# Recognition of an archaeal PqqD family protein by a nanobody

The target is a PqqD family protein from Archaea: MGVPMKFKTPVSKKLEMLIPKRLDVKWEKENGVVVVTFKKNFNRFEKFLHKILKGPENIRLRMDKQGTDIWELCDGKHSVKDICEAMNAKYREEMEPVPEKVSGFLQILLQRQLIRLERKNEKEN

The starting nanobody, numbered sequentially like the target: EVQLVESGGGLVQAGGSLRLSCVASGITGDMLAGAWYRQPPGNERDWVATILDDLGNYADSVKGRFTVSRDNAKNTLYLQMNSLEPEDTATYYCWDFESEIWGQGTLVTVSS

All structures and binding outcomes here are computed predictions, and none has been tested by experiment.

## Side chains of CDR1 and CDR3

As long as L32F/G56N is included, the binder is predicted to underperform the starting design. Phe32 rests on the target's Lys14 and Leu18, as leucine does, while Asn56 finds no lasting partner. The nanobody shifts, and its Asn57 leaves the target's Gln107. Either added bulk or the loss of a flexible glycine could be responsible.

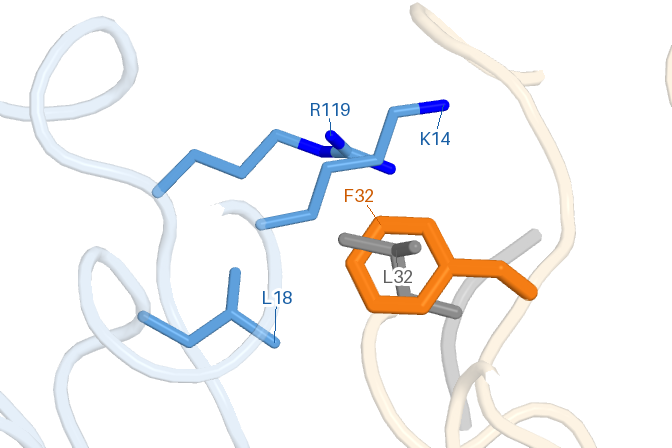
L32F beside the target's Lys14, Leu18 and Arg119, with the old side chain gray, the new one orange and target residues blue. The close-ups each come from a single predicted structure, whose polar contacts are dashed; a bond that most other predictions lack is treated as absent in the text.

Variant E100F behaves in the model as a binder equivalent to the starting design. Glu100 only grazes the target's Arg116, whereas the ring lies against both Arg116 and Leu23. The binder's Glu98 loses the target's Leu18, however, so gains and losses may cancel.

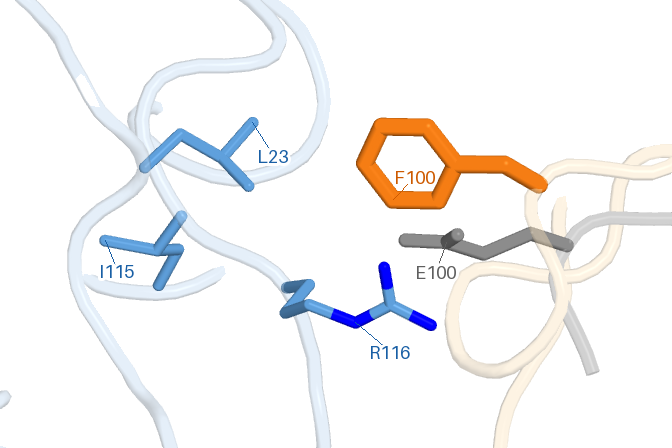
E100F with the target's Leu23, Ile115 and Arg116.

As for L32I/N57D, the binder is expected to end up binding worse. Ile32 keeps the target's Lys14 and Leu18, but Asp57 hardly reaches the target's Gln107, against which Asn57 sits. A charge may suit that neutral surface poorly, although the branched isoleucine could share the blame.

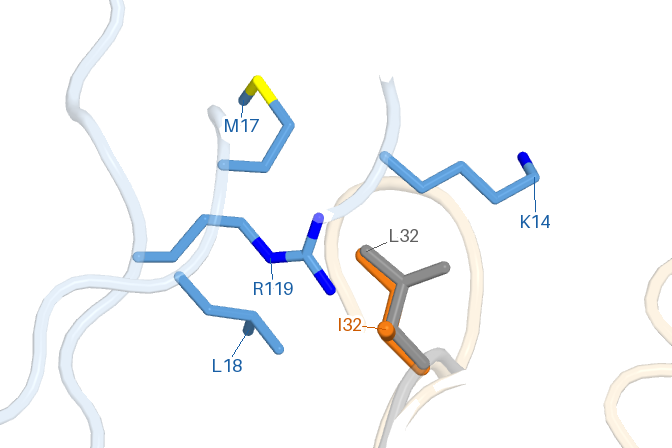
L32I with the target's Lys14, Met17, Leu18 and Arg119.

When T28I/L32K is introduced, the predicted complex is far weaker, with no reliable placement of the nanobody. Thr28 is peripheral, but Leu32 covers the target's Leu18 and Lys14. A lysine there would plausibly give up hydrophobic contact and face a like charge.

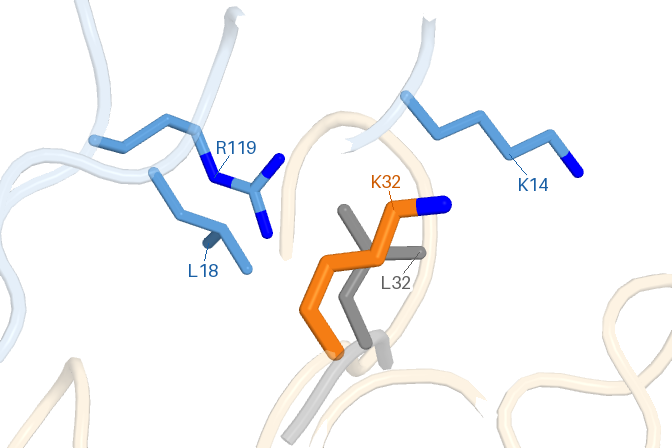
L32K with the target's Lys14, Leu18 and Arg119.

Against the target, the E98I/E100L variant is predicted to perform better than the starting design and becomes the best design so far. Ile98 exchanges glutamate's salt bridge with the target's Arg119 for packing along the strand at Leu117 and Glu118. Leu100 makes no persistent contact. In CDR1, Leu32 now reaches the target's Met17 and Ala33 its Leu18. Nonpolar contact may be worth more here than an ion pair, but neither mutation is tested alone.

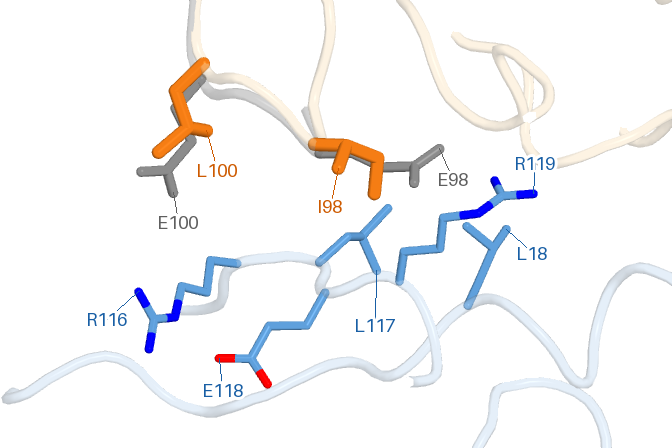
E98I/E100L with the target's Leu18 and Arg116 to Arg119.

## The CDR1 backbone and the helix facing CDR2

As long as G29A is included, the binder is expected to fall far short of the best design so far. Gly29 brushes the target's Arg119, while Ala29 has no stable contact. The nanobody shifts and, despite new salt bridges, loses its Leu32 contact with the target's Met17 and its Ala33 contact with Leu18. Such a cost from one methyl group suggests that the loop needs glycine's backbone freedom.

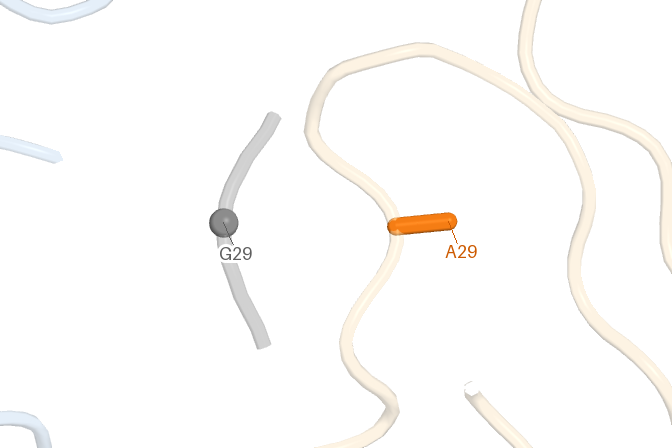
G29A, with the old binder laid onto the new pose and no target residue near enough to draw.

Variant L55F/I98T behaves as a compromised binder in the prediction. Phe55 keeps the target's Pro99 and Ser103 and adds Glu100 and Gln107, but loses Leu15. Thr98 hydrogen-bonds to the target's Arg116 and Leu117 in place of isoleucine's packing. The same CDR1 contacts with Met17 and Leu18 disappear, and the new polar bonds apparently do not compensate.

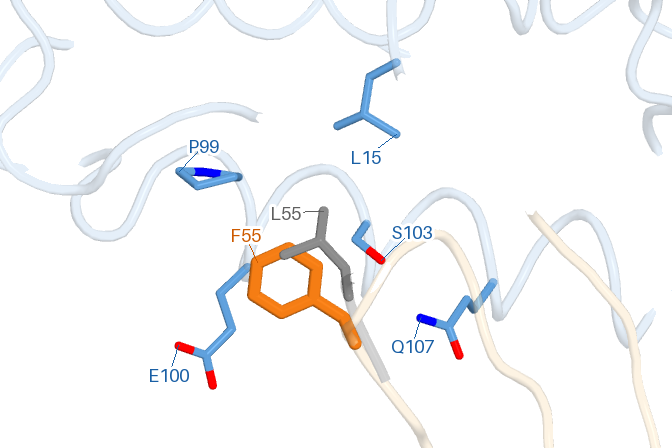
L55F with the target's Leu15, Pro99, Glu100, Ser103 and Gln107.

As for T28G/G29A/L32V, the modelled binder ends up binding far worse. Gly28 makes a backbone hydrogen bond to the target's Arg119, but the shorter Val32 loses Met17 and only skims Leu18, and the nanobody shifts. G29A is very costly by itself, so the share of the other mutations is unclear.

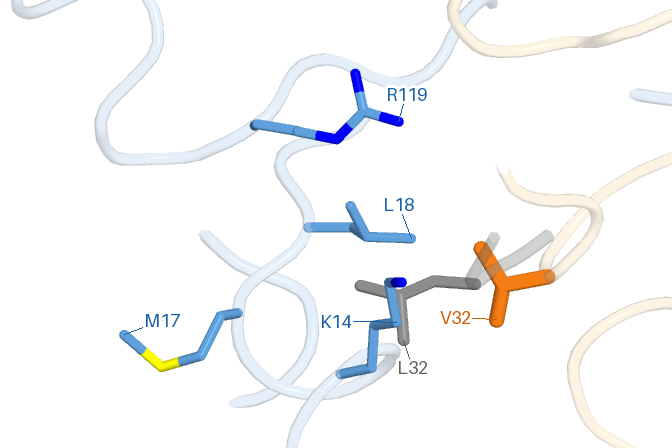
L32V with the target's Lys14, Met17, Leu18 and Arg119.

When T28S/T50N/L52T is introduced, the computed complex is much weaker and has no dependable geometry. In the best design so far, Thr50 hydrogen-bonds to the target's Gln107, and Leu52 sits against its Leu18, Ser103 and Leu106. A small, polar threonine probably fills that largely hydrophobic site poorly, though the three changes cannot be separated.

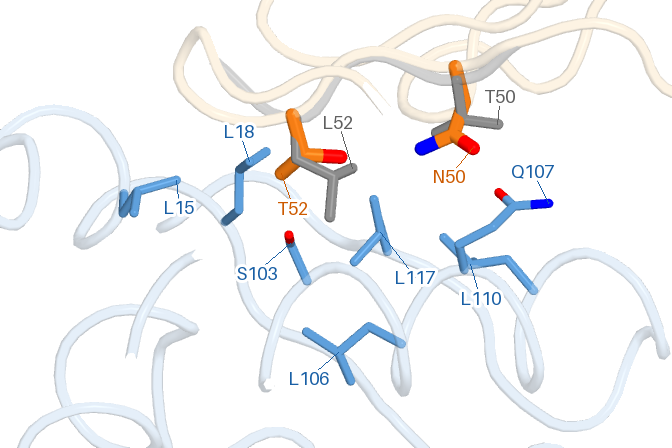
L52T and T50N laid onto the earlier design's pose, with target residues including Leu18, Ser103, Leu106 and Gln107.

## The target's Pro10 to Leu15 segment and the CDR1 flank

Against the target, the D54N variant is predicted to perform better than the best design so far, and it is carried forward. Aspartate and asparagine both make only glancing contact with the target's Ser12, so the contacts do not explain the gain. Removing a charge may lower the cost of shedding water at this edge.

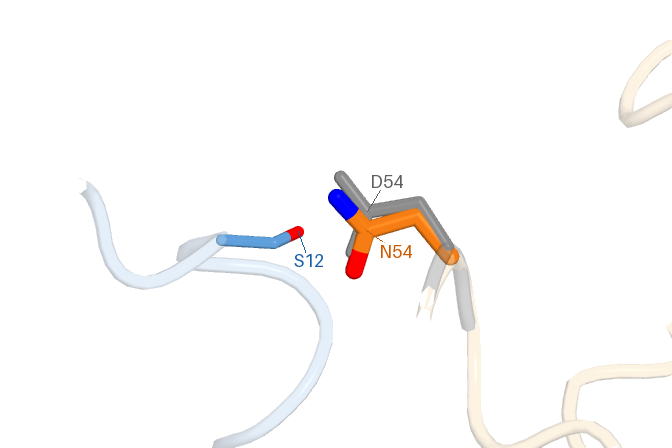
D54N with the target's Ser12.

As long as T28Y/D30Y is included, the binder is predicted to underperform the best design so far by a wide margin, and its position becomes uncertain. Thr28 has no regular partner, whereas Asp30 forms a salt bridge with the target's Lys14 and a backbone hydrogen bond to Arg119. Two large rings may crowd this part of the loop.

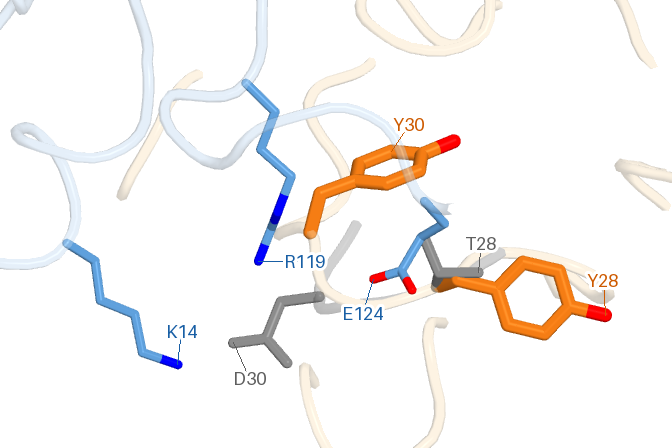
T28Y/D30Y laid onto the earlier design's pose, with the target's Lys14, Arg119 and Glu124.

Variant T28N/D53G/L100K behaves as an improved binder in the model and becomes the best design so far. Asn28 and Lys100 touch the target only lightly. Gly53 gives up aspartate's hydrogen bond to the target's Ser12 and its packing on Leu15, but neighboring Asn54 now hydrogen-bonds to the backbone of the target's Pro10 and Ser12. The binder's Leu32 also reaches Arg119. Glycine may let CDR2 settle closer, although no candidate isolates its effect.

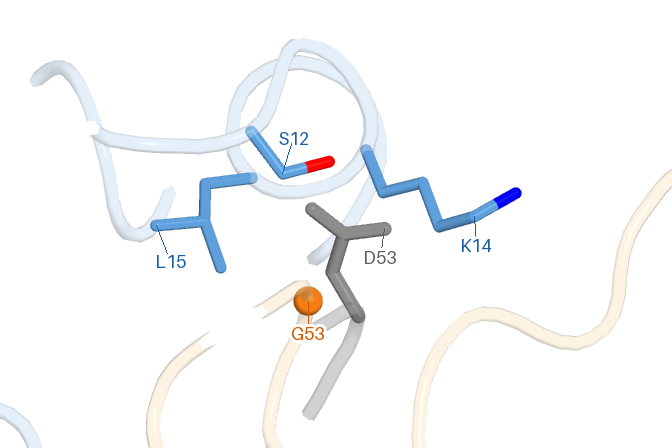
D53G with the target's Ser12, Lys14 and Leu15.

As for L55I, the binder is expected to bind about as well as before, and leucine stays. Isoleucine retains the target's Pro99 and Ser103 and trades Leu15 for Glu100, while the binder's Asn57 loses a hydrogen bond to the Ser103 backbone. This site seems to accept either aliphatic shape.

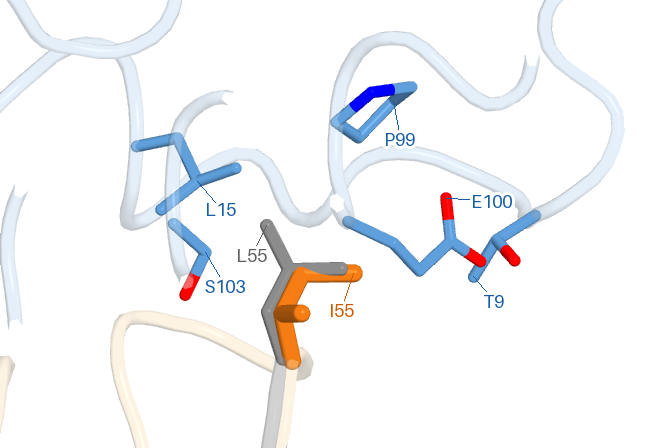
L55I with the target's Thr9, Leu15, Pro99, Glu100 and Ser103.

## Aromatic and polar contacts across the three loops

When F97Y is introduced, the predicted complex is essentially no different in strength, and the mutation is not kept. Both rings lie on the target's Leu110 and Leu117. The ring probably does the work, as the hydroxyl adds no evident interaction.

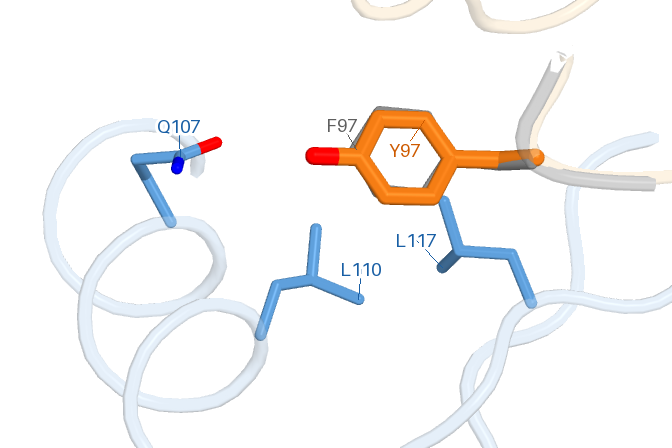
F97Y with the target's Gln107, Leu110 and Leu117.

Against the target, the G29D/N54T variant is computed to perform worse than the best design so far. Thr54 still touches the target's Val11 but lacks asparagine's hydrogen bonds to the Pro10 and Ser12 backbone. Asp29 finds no partner, and the binder's Asp30 swaps its backbone bond to the target's Arg119 for a salt bridge. As with G29A, Leu32 leaves the target's Met17, so both mutations may contribute.

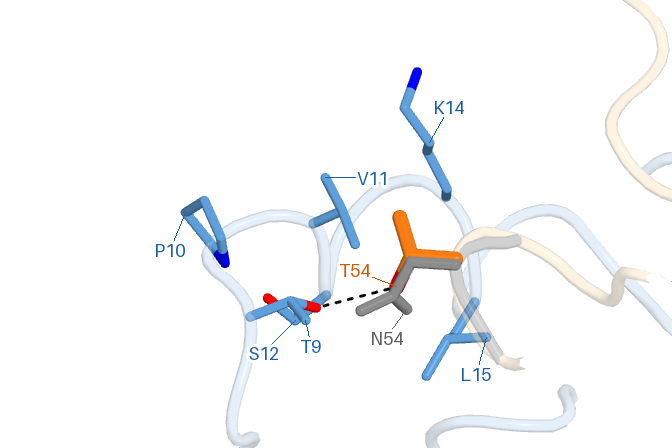
N54T with the target's Thr9 to Ser12, Lys14 and Leu15.

As long as D30Y/L52F/N54G is included, the binder is expected to trail the best design so far badly, with no trustworthy binding arrangement. Tyr30 cannot form the salt bridge to the target's Lys14, Phe52 may overfill the space by its Leu18 and Leu106, and Gly54 has no amide side chain to offer its backbone. Any of these could dominate.

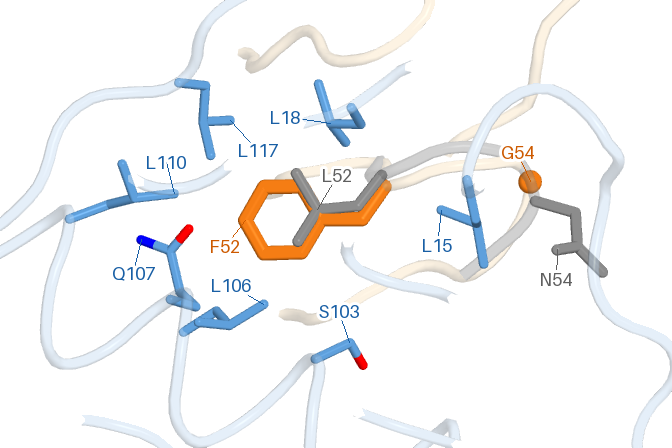
L52F and N54G laid onto the earlier design's pose, with target residues including Leu15, Leu18, Ser103 and Leu106.

Variant M31V behaves in the prediction as a binder equivalent to the best design so far and is not retained. Met31 grazes the target's Lys14 and Arg119, and valine only Lys14, which suggests that this side chain contributes little.

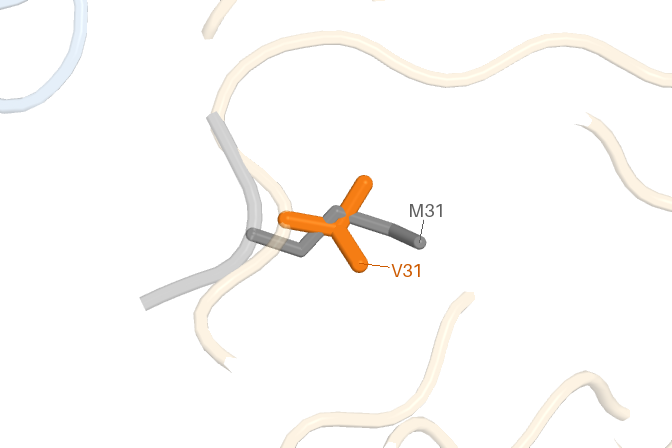
M31V, with no target residue near enough to draw.

As for D30N, the modelled binder ends up binding about as well as before, and aspartate stays. Asn30 loses the salt bridge to the target's Lys14 but preserves the backbone hydrogen bond to Arg119. The charge thus appears dispensable, so the candidates carrying Tyr30 more likely suffer from bulk or from their accompanying mutations.

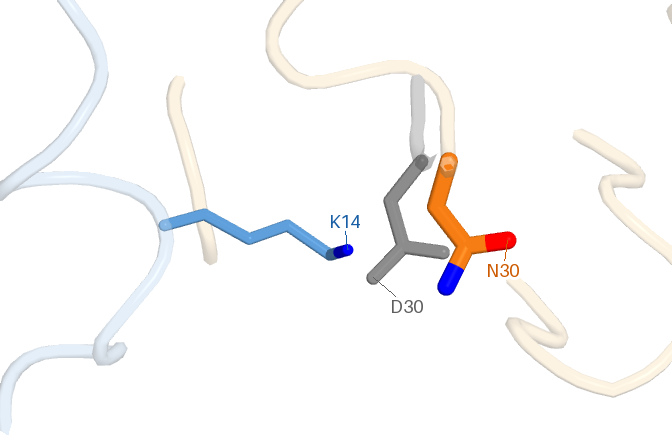
D30N with the target's Lys14.

## The recognition surface as a whole

The best design overall carries T28N/D53G/D54N/E98I/E100K. It is predicted to bind far better than the starting nanobody, through a confidently modelled interface.

Its sequence is: EVQLVESGGGLVQAGGSLRLSCVASGINGDMLAGAWYRQPPGNERDWVATILGNLGNYADSVKGRFTVSRDNAKNTLYLQMNSLEPEDTATYYCWDFISKIWGQGTLVTVSS

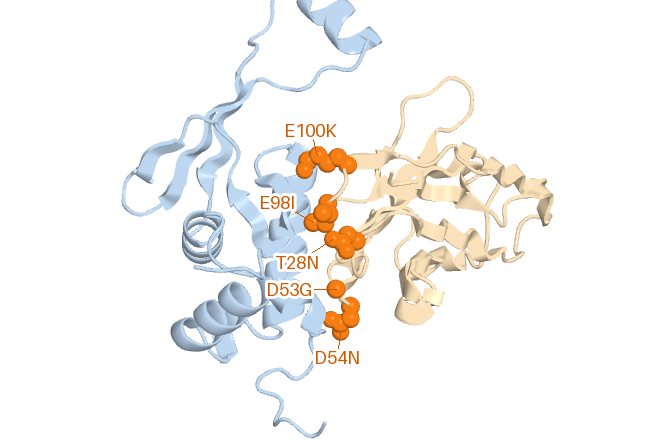
The final complex, with the target pale blue, the binder pale orange and side chains that differ from the start as orange spheres.

The predictions favor a nonpolar center. The binder's Leu32, Ala33 and Leu52 gather around the target's Leu18, with Leu52 also reaching Leu106. Position 97 takes phenylalanine or tyrosine over the target's Leu110 and Leu117, isoleucine at 98 lies along its Leu117 to Arg119 strand, and position 55 takes leucine or isoleucine against its Pro99 and Ser103.

Around this center, the models favor mostly neutral hydrogen bonding. The binder's Asn54, next to Gly53, engages the target's Pro10 and Ser12 backbone, while Thr50 and Asn57 meet its Gln107 and Ser103, with framework Trp47 against Gln107 and Gln111. Position 30 suits aspartate or asparagine, its backbone bonded to the target's Arg119. Binder positions 31 and 100 appear tolerant.

The clearest change to avoid is replacing the binder's Gly29. Substitutions at Leu32 or Leu52, tyrosine at 30 and aspartate at 57 also go with weaker predicted binding, though each appears only alongside other mutations. Extra salt bridges do not seem to make up for lost packing around the target's Met17 and Leu18.